The part of this target that the nanobody covers is a greasy patch ringed by charge. The target is a DUF2188 domain-containing protein from Caulobacter, and the sequence shown may be one domain of it.

Target sequence: MSDAAHCQRIEIAHVPDGWVVTEDGRLAGFFDSAETAYKRALAICGELFERGVPSRVYELPALA

On the target, V20, L27 and F30 lie in strands and offer hydrophobic surface. Around them sit charged residues: R26 in a strand, and D17, D24 and D32 in loops. The loop residues V15 and P16 form one edge of the site, and L60, P61 and L63, near the end of the chain, form another.

Starting nanobody: QVQLQESGGGLVQAGGSLRLSCAASGSIRSLLLMDWDRQAPGKQRELVATILINGYTTYADSVKGRFTISRDNAKNTVYLQMNSLKPEDTAVYYCNAAEPIGRSTYKEYWGQGTQVTVSS

Predicted complex (target, then binder):
Amino acid sequence: MSDAAHCQRIEIAHVPDGWVVTEDGRLAGFFDSAETAYKRALAICGELFERGVPSRVYELPALA
Amino acid sequence: QVQLQESGGGLVQAGGSLRLSCAASGSIRSLLLMDWDRQAPGKQRELVATILINGYTTYADSVKGRFTISRDNAKNTVYLQMNSLKPEDTAVYYCNAAEPIGRSTYKEYWGQGTQVTVSS
């Protein structure tokens, strides 16, 4: 309850030469496939869930 | 090896503005992201703003609406425009960049820091 303002954003972004995962803007991994990036994001989400910290996973759209 | 050079820090009155710059030097591969952290005396380092190579930005709640991060992709330079500065923004500001170096592997680089002091 008291930490509702700490809903963490776990973001997956396609970038040149790979995929990036961030946690609240901090770099959490760099991968050569979307699948491995998604697995990383889910692992972070599970860890946060076990600690009672709300989070959401977003796959960022490609930018022009 | 990548070197990060911060500039633009200084002493400013509350309500004033500063623009920080962080340029990556040398020949490097595409950077995954660049960000600004800050650390005030006696406090933990905190993430201020991040910009990914794809253009997405993230800000700490304490600076939203006042600070703007931007990037010149041709120069691998990131800027932090700091408006409506408050005494609590006083800190050493550090630039960070992440470079891909292999599968699932990246190397981080940190600048030496630039002091921002906001007087009341």

In the starting design, CDR1 residues L32 and L33 and CDR3 residues P100 and Y106 covered the target's hydrophobic patch. The binder's D37, a framework residue, formed a salt bridge with the target's R26, and R103 in CDR3 formed one with the target's D32. CDR2 reached G25, the V15 edge and the L60 to L63 edge. No binding measurements inform these notes: the structures and every effect described are computed predictions.

Each variant below was compared with the working design, meaning the best design so far.

## Variant 1: T105S

Mutant: T105S; predicted classification: affinity-neutral. Position 105 is in CDR3, at the rim of the interface, where the threonine only grazed the target's F30. The serine did the same. Elsewhere, the binder's N54 no longer packed against the target's L63. Serine is threonine without a methyl group, and a change that small at the rim probably had little to act on. The working design kept T105.

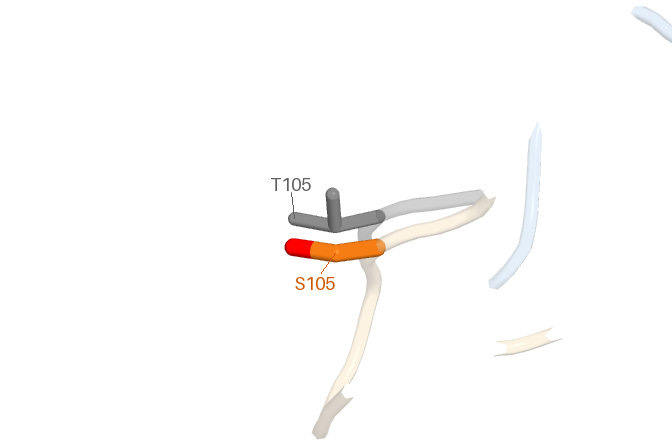
Close-up of T105S, with the old side chain in gray and the new one in orange; target residues would be blue, but none is close enough to be drawn. Each close-up shows one of several predicted models, with close polar atoms joined by dashes; the text goes by what most predictions agree on, which may be fewer bonds.

## Variant 2: I53V

Computed for I53V: tighter binding to the target, by a plain margin. I53, in CDR2, packed against the target's V15 and P16. The valine kept V15 but gave up P16, and N54 again lost its packing on L63. The contact changes alone do not explain a gain. One possible reading is that the slightly smaller side chain met V15 with less crowding. The mutation was carried forward, so the working design now had V53.

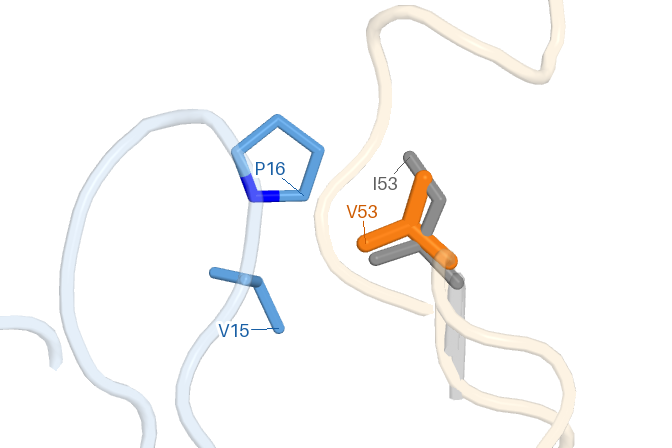
Close-up of I53V beside the target's V15 and P16.

## Variant 3: Y56I

In silico, Y56I was expected to lower affinity for the target, and the drop was plain. In the working design, Y56 of CDR2 packed on the target's L60 and L63 and hydrogen-bonded to its E11. Isoleucine still packed on both leucines, but the hydrogen bond was gone. Isoleucine has no polar group in its side chain, so the lost bond to E11 is the likeliest reason. Y56 stayed.

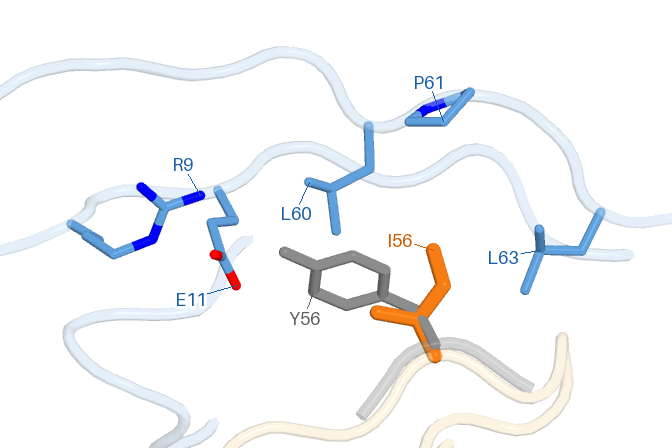
Close-up of Y56I with the target's R9, E11, L60, P61 and L63.

## Variant 4: Y106V

With Y106V in the binder, affinity for the target was predicted to fall, again plainly. Y106, in CDR3, lay over the target's L27, G29 and F30. Valine held on to L27 only. The binder's Y56 picked up packing on P61, but this did not make up the difference. Valine is smaller and not aromatic, so it probably covered too little of the patch. The working design was unchanged.

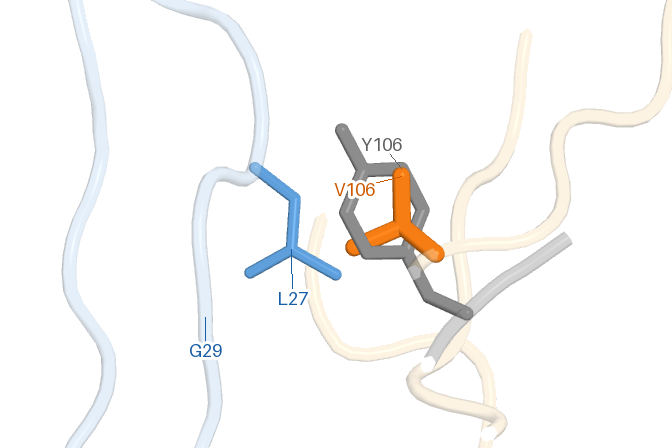
Close-up of Y106V, the old binder laid onto the new pose, with the target's L27 and G29.

## Variant 5: N54W

When N54W was modeled, the complex with the target was strongly destabilized. N54, in CDR2, had only brushed the target's A13, H14, V15 and L63. Tryptophan packed firmly on H14, V15 and L63, which looks like an improvement on paper. Meanwhile the binder's T58 lost its packing on G25. The large ring system may have been too bulky for this spot, gaining its own contacts at the expense of its neighbors. N54 was kept.

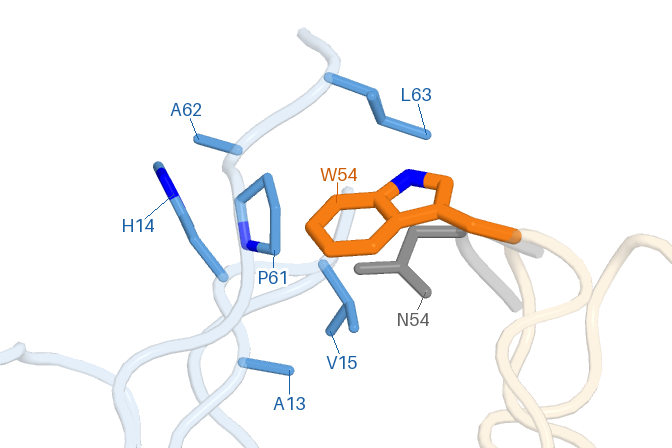
Close-up of N54W with the target's A13, H14, V15, P61, A62 and L63.

## Variant 6: T105S, now alongside V53

Flag on T105S: possible no-op for predicted affinity. This was the same mutation as in the first variant, made this time in a working design that carried I53V. Both the threonine and the serine merely skimmed the target's F30, and no other contact changed. With so little contact at stake, the result fits a position that matters little. T105 remained in place.

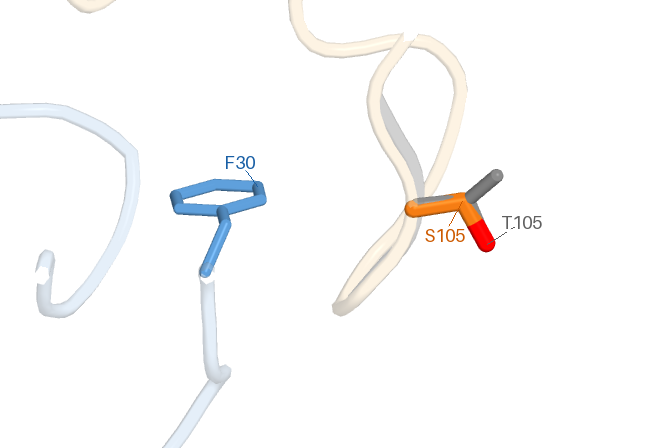
Close-up of T105S in the design carrying V53, with the target's F30.

## Variant 7: Y106G

Mutant: Y106G; predicted classification: strongly affinity-reducing. The tyrosine had covered the target's L27, G29 and F30. With glycine, the model did not settle on a reliable placement against the target, so there are no new contacts to interpret. Glycine has no side chain to offer a hydrophobic patch, which probably accounts for much of the loss. Y106 stayed in the working design.

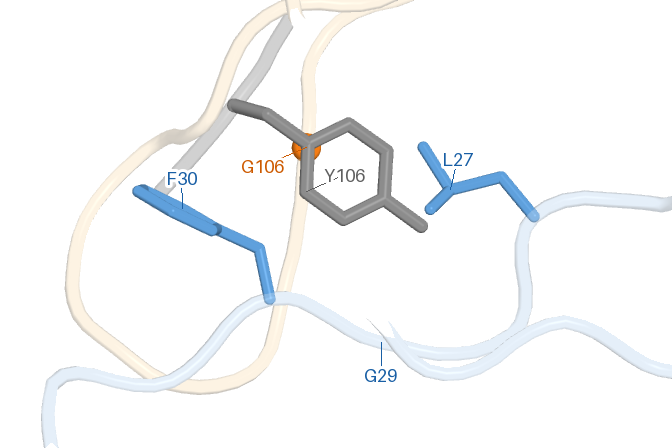
Close-up of Y106G, laid onto the earlier design's pose, with the target's L27, G29 and F30.

## Variant 8: L52G

Computed for L52G: much weaker binding to the target. L52, in CDR2, touched the target's A13 and L60 only lightly, and glycine made no lasting contact at all. T50 gained packing on G25 and N54 gained packing on L63, yet the prediction still fell sharply. Removing the whole hydrophobic side chain is the likely cause, although such light contacts do not fully explain so large a drop. L52 was retained.

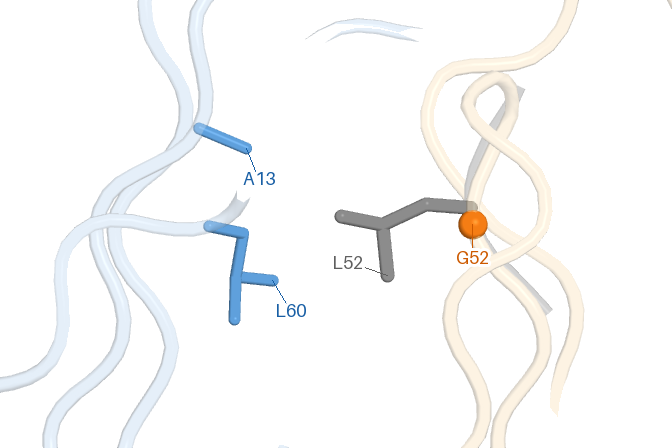
Close-up of L52G with the target's A13 and L60.

## Variant 9: T58H

In silico, T58H was expected to raise affinity for the target, by a plain margin. T58, at the end of CDR2, packed on the target's G25. Histidine kept that contact, added packing on D24, and its side chain hydrogen-bonded to the backbone of D24. T50 also packed on G25, and Y56 on P61. A larger side chain that is still polar probably suited this loop better. The working design now carried I53V and T58H.

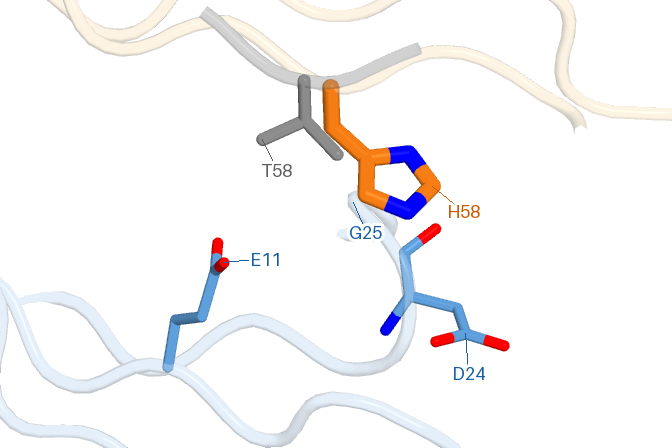
Close-up of T58H with the target's E11, D24 and G25.

## Variant 10: L32Y

With L32Y in the binder, affinity for the target was predicted to fall steeply. L32, in CDR1, packed on the target's V20 and F30, and so did the tyrosine. The only recorded loss was elsewhere, where the binder's P100 no longer packed on D17. These contacts do not account for the size of the drop, and the cause is best left open. L32 stayed.

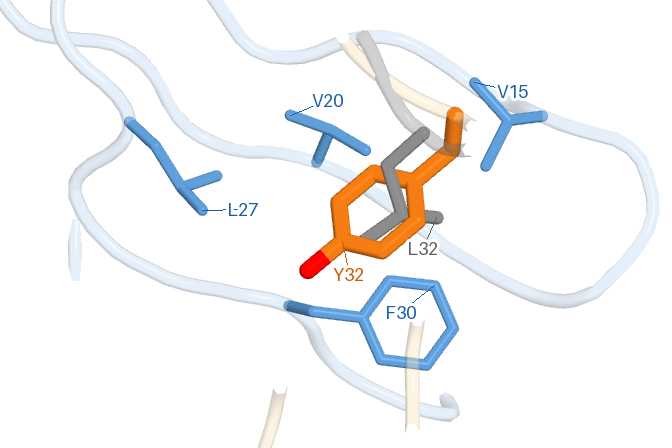
Close-up of L32Y with the target's V15, V20, L27 and F30.

## Variant 11: T105I

When T105I was modeled, the predicted affinity of the complex was essentially unaffected. The threonine had brushed against the target's F30, and isoleucine did no more than that. A greasier side chain might be expected to help near a phenylalanine, but it probably cannot do much without settling against it. The working design kept T105.

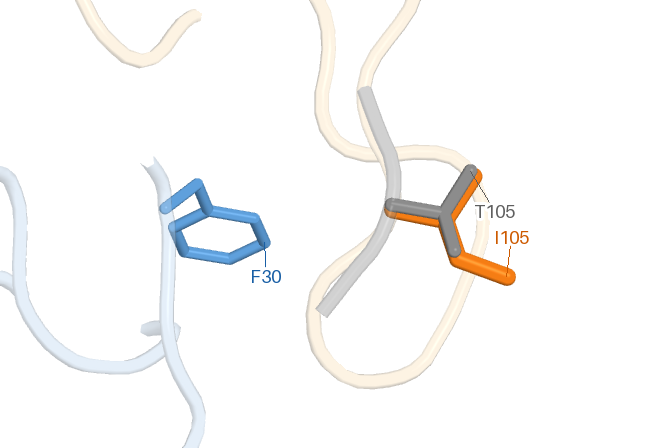
Close-up of T105I with the target's F30.

## Variant 12: Y106E

Flag on Y106E: possible affinity loss, predicted as a plain one. Glutamate still packed on the target's L27 and F30 but no longer on G29. The binder's S104 gained a hydrogen bond to D32, which did not rescue the variant. The likely reason is that a negatively charged side chain is a poor partner for a hydrophobic patch. Y106 was kept.

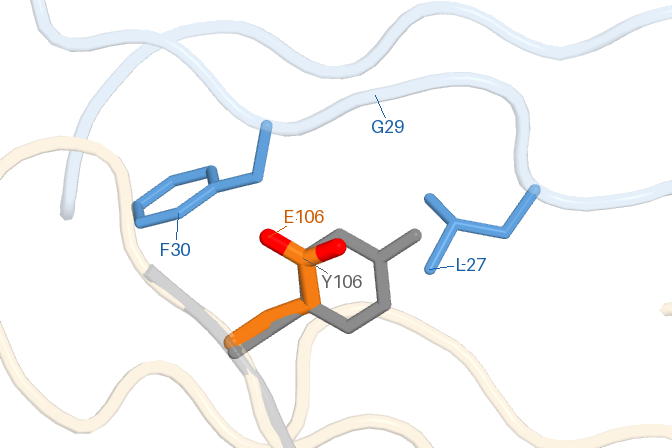
Close-up of Y106E with the target's L27, G29 and F30.

## Variant 13: G55L

Mutant: G55L; predicted classification: affinity-reducing, by a plain margin. G55, in CDR2, lightly touched the target's L63. Leucine, despite its greasy side chain, made no steady contact with the target. So slight a lost touch hardly explains the result. The added bulk may have fitted poorly in this loop, but the contacts do not show it. G55 remained.

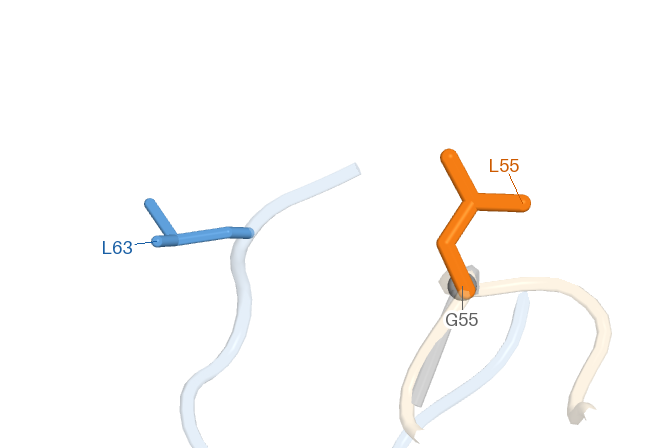
Close-up of G55L with the target's L63.

## Variant 14: Y106Q

Computed for Y106Q: weaker binding to the target, a plain loss. Where the tyrosine had packed on L27, G29 and F30, glutamine reached only L27. Glutamine is polar and has no aromatic ring, so it was probably a weak substitute on this greasy surface even without a charge. The working design still carried Y106.

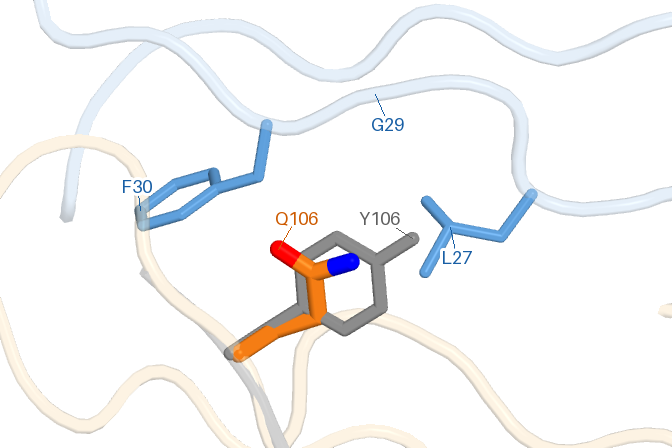
Close-up of Y106Q with the target's L27, G29 and F30.

## Variant 15: L32R

In silico, L32R was not expected to alter affinity for the target noticeably. The contacts, however, changed a great deal. Arginine packed on the target's V15, D17, G18, V20 and F30, formed a salt bridge with D17, and its side chain hydrogen-bonded to the backbone of D17, W19 and F31. S30, L33 and L52 gained contacts as well, while T50 lost G25 and P100 lost D17. The new polar contacts may have been offset by the cost of burying a charge and by those losses. L32 stayed.

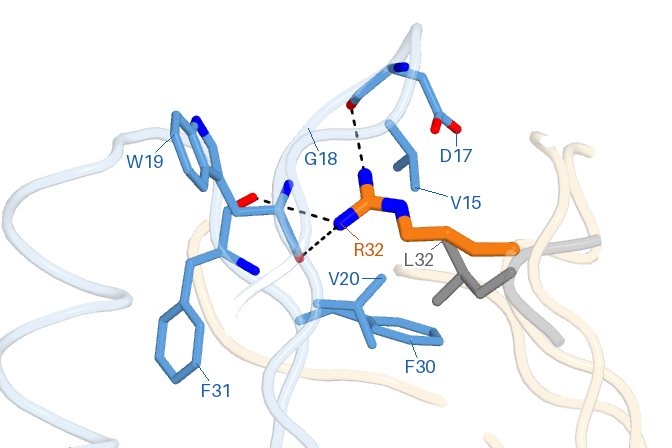
Close-up of L32R with the target's V15, D17, G18, W19, V20, F30 and F31.

## Variant 16: L52I

With L52I in the binder, affinity for the target was predicted to rise, by a plain margin. The leucine had only skirted the target's A13, T22 and L60. Isoleucine packed properly on A13 and V20, and the neighboring N54 gained packing on V15. A hydrophobic side chain of the same size but different branching probably fitted this surface better. The working design now carried I53V, T58H and L52I.

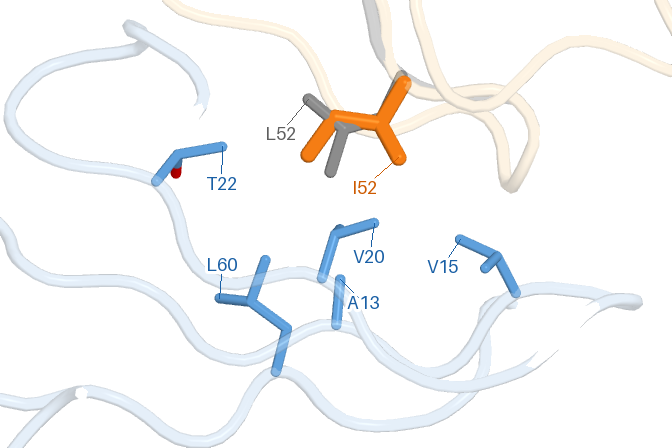
Close-up of L52I with the target's A13, V15, V20, T22 and L60.

## Variant 17: P100A

When P100A was modeled, the predicted affinity of the complex was essentially unaffected. P100, in CDR3, packed on the target's D17 and F30. Alanine, being smaller, kept F30 and lost D17. The packing on D17 therefore seems to have contributed little. P100 was kept.

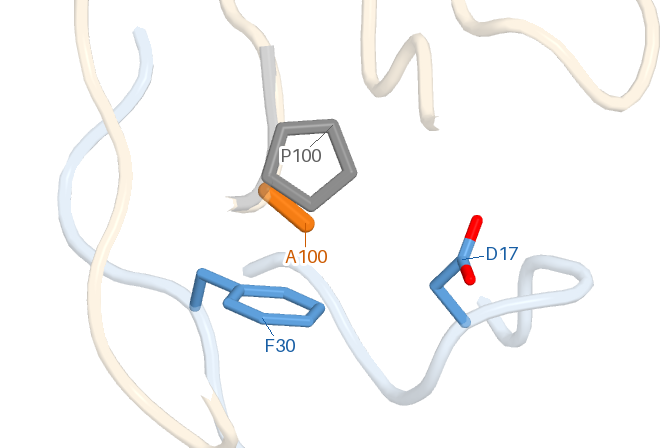
Close-up of P100A with the target's D17 and F30.

## The design that came out ahead

The best design was the starting nanobody with L52I/I53V/T58H, and it was predicted to bind far better than the start.

Final nanobody: QVQLQESGGGLVQAGGSLRLSCAASGSIRSLLLMDWDRQAPGKQRELVATIIVNGYTHYADSVKGRFTISRDNAKNTVYLQMNSLKPEDTAVYYCNAAEPIGRSTYKEYWGQGTQVTVSS

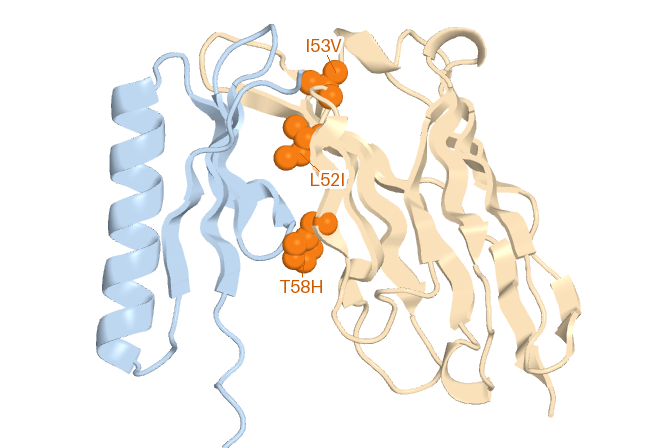
The whole final complex, with the target in pale blue, the binder in pale orange, and the side chains that differ from the start shown as orange spheres.

## What this target wants from a binder

The predictions favor a broad aromatic side chain over the target's L27 and F30. Y106 filled that role, and valine, glutamate, glutamine and glycine all did worse there, glycine by far. Beside it, L32 covered V20 and F30. Tyrosine was strongly disfavored at that position, while arginine broke even by engaging D17.

In CDR2, the predictions favor compact, branched hydrophobic side chains facing A13, V15 and V20: isoleucine over leucine at 52, with glycine far worse, and valine over isoleucine at 53. Position 58 favored histidine, which can hydrogen-bond to the D24 backbone and pack on G25. Position 56 favored tyrosine over isoleucine, for a side chain that can both pack on the L60 to L63 edge and hydrogen-bond.

Charge pairing also runs through the final model. The binder's D35 and D37 met the target's R26, and R103 met D32. These positions were never varied, so their importance is inferred from contacts alone.

The predictions advise against bulk at 54 and 55, where tryptophan and leucine respectively lowered the outlook. They suggest little return from position 105, which tolerated serine and isoleucine, or from trimming P100 to alanine. They also caution against judging a variant by its contacts alone: N54W and L32R both gained contacts at the mutated position, and neither was predicted to bind better.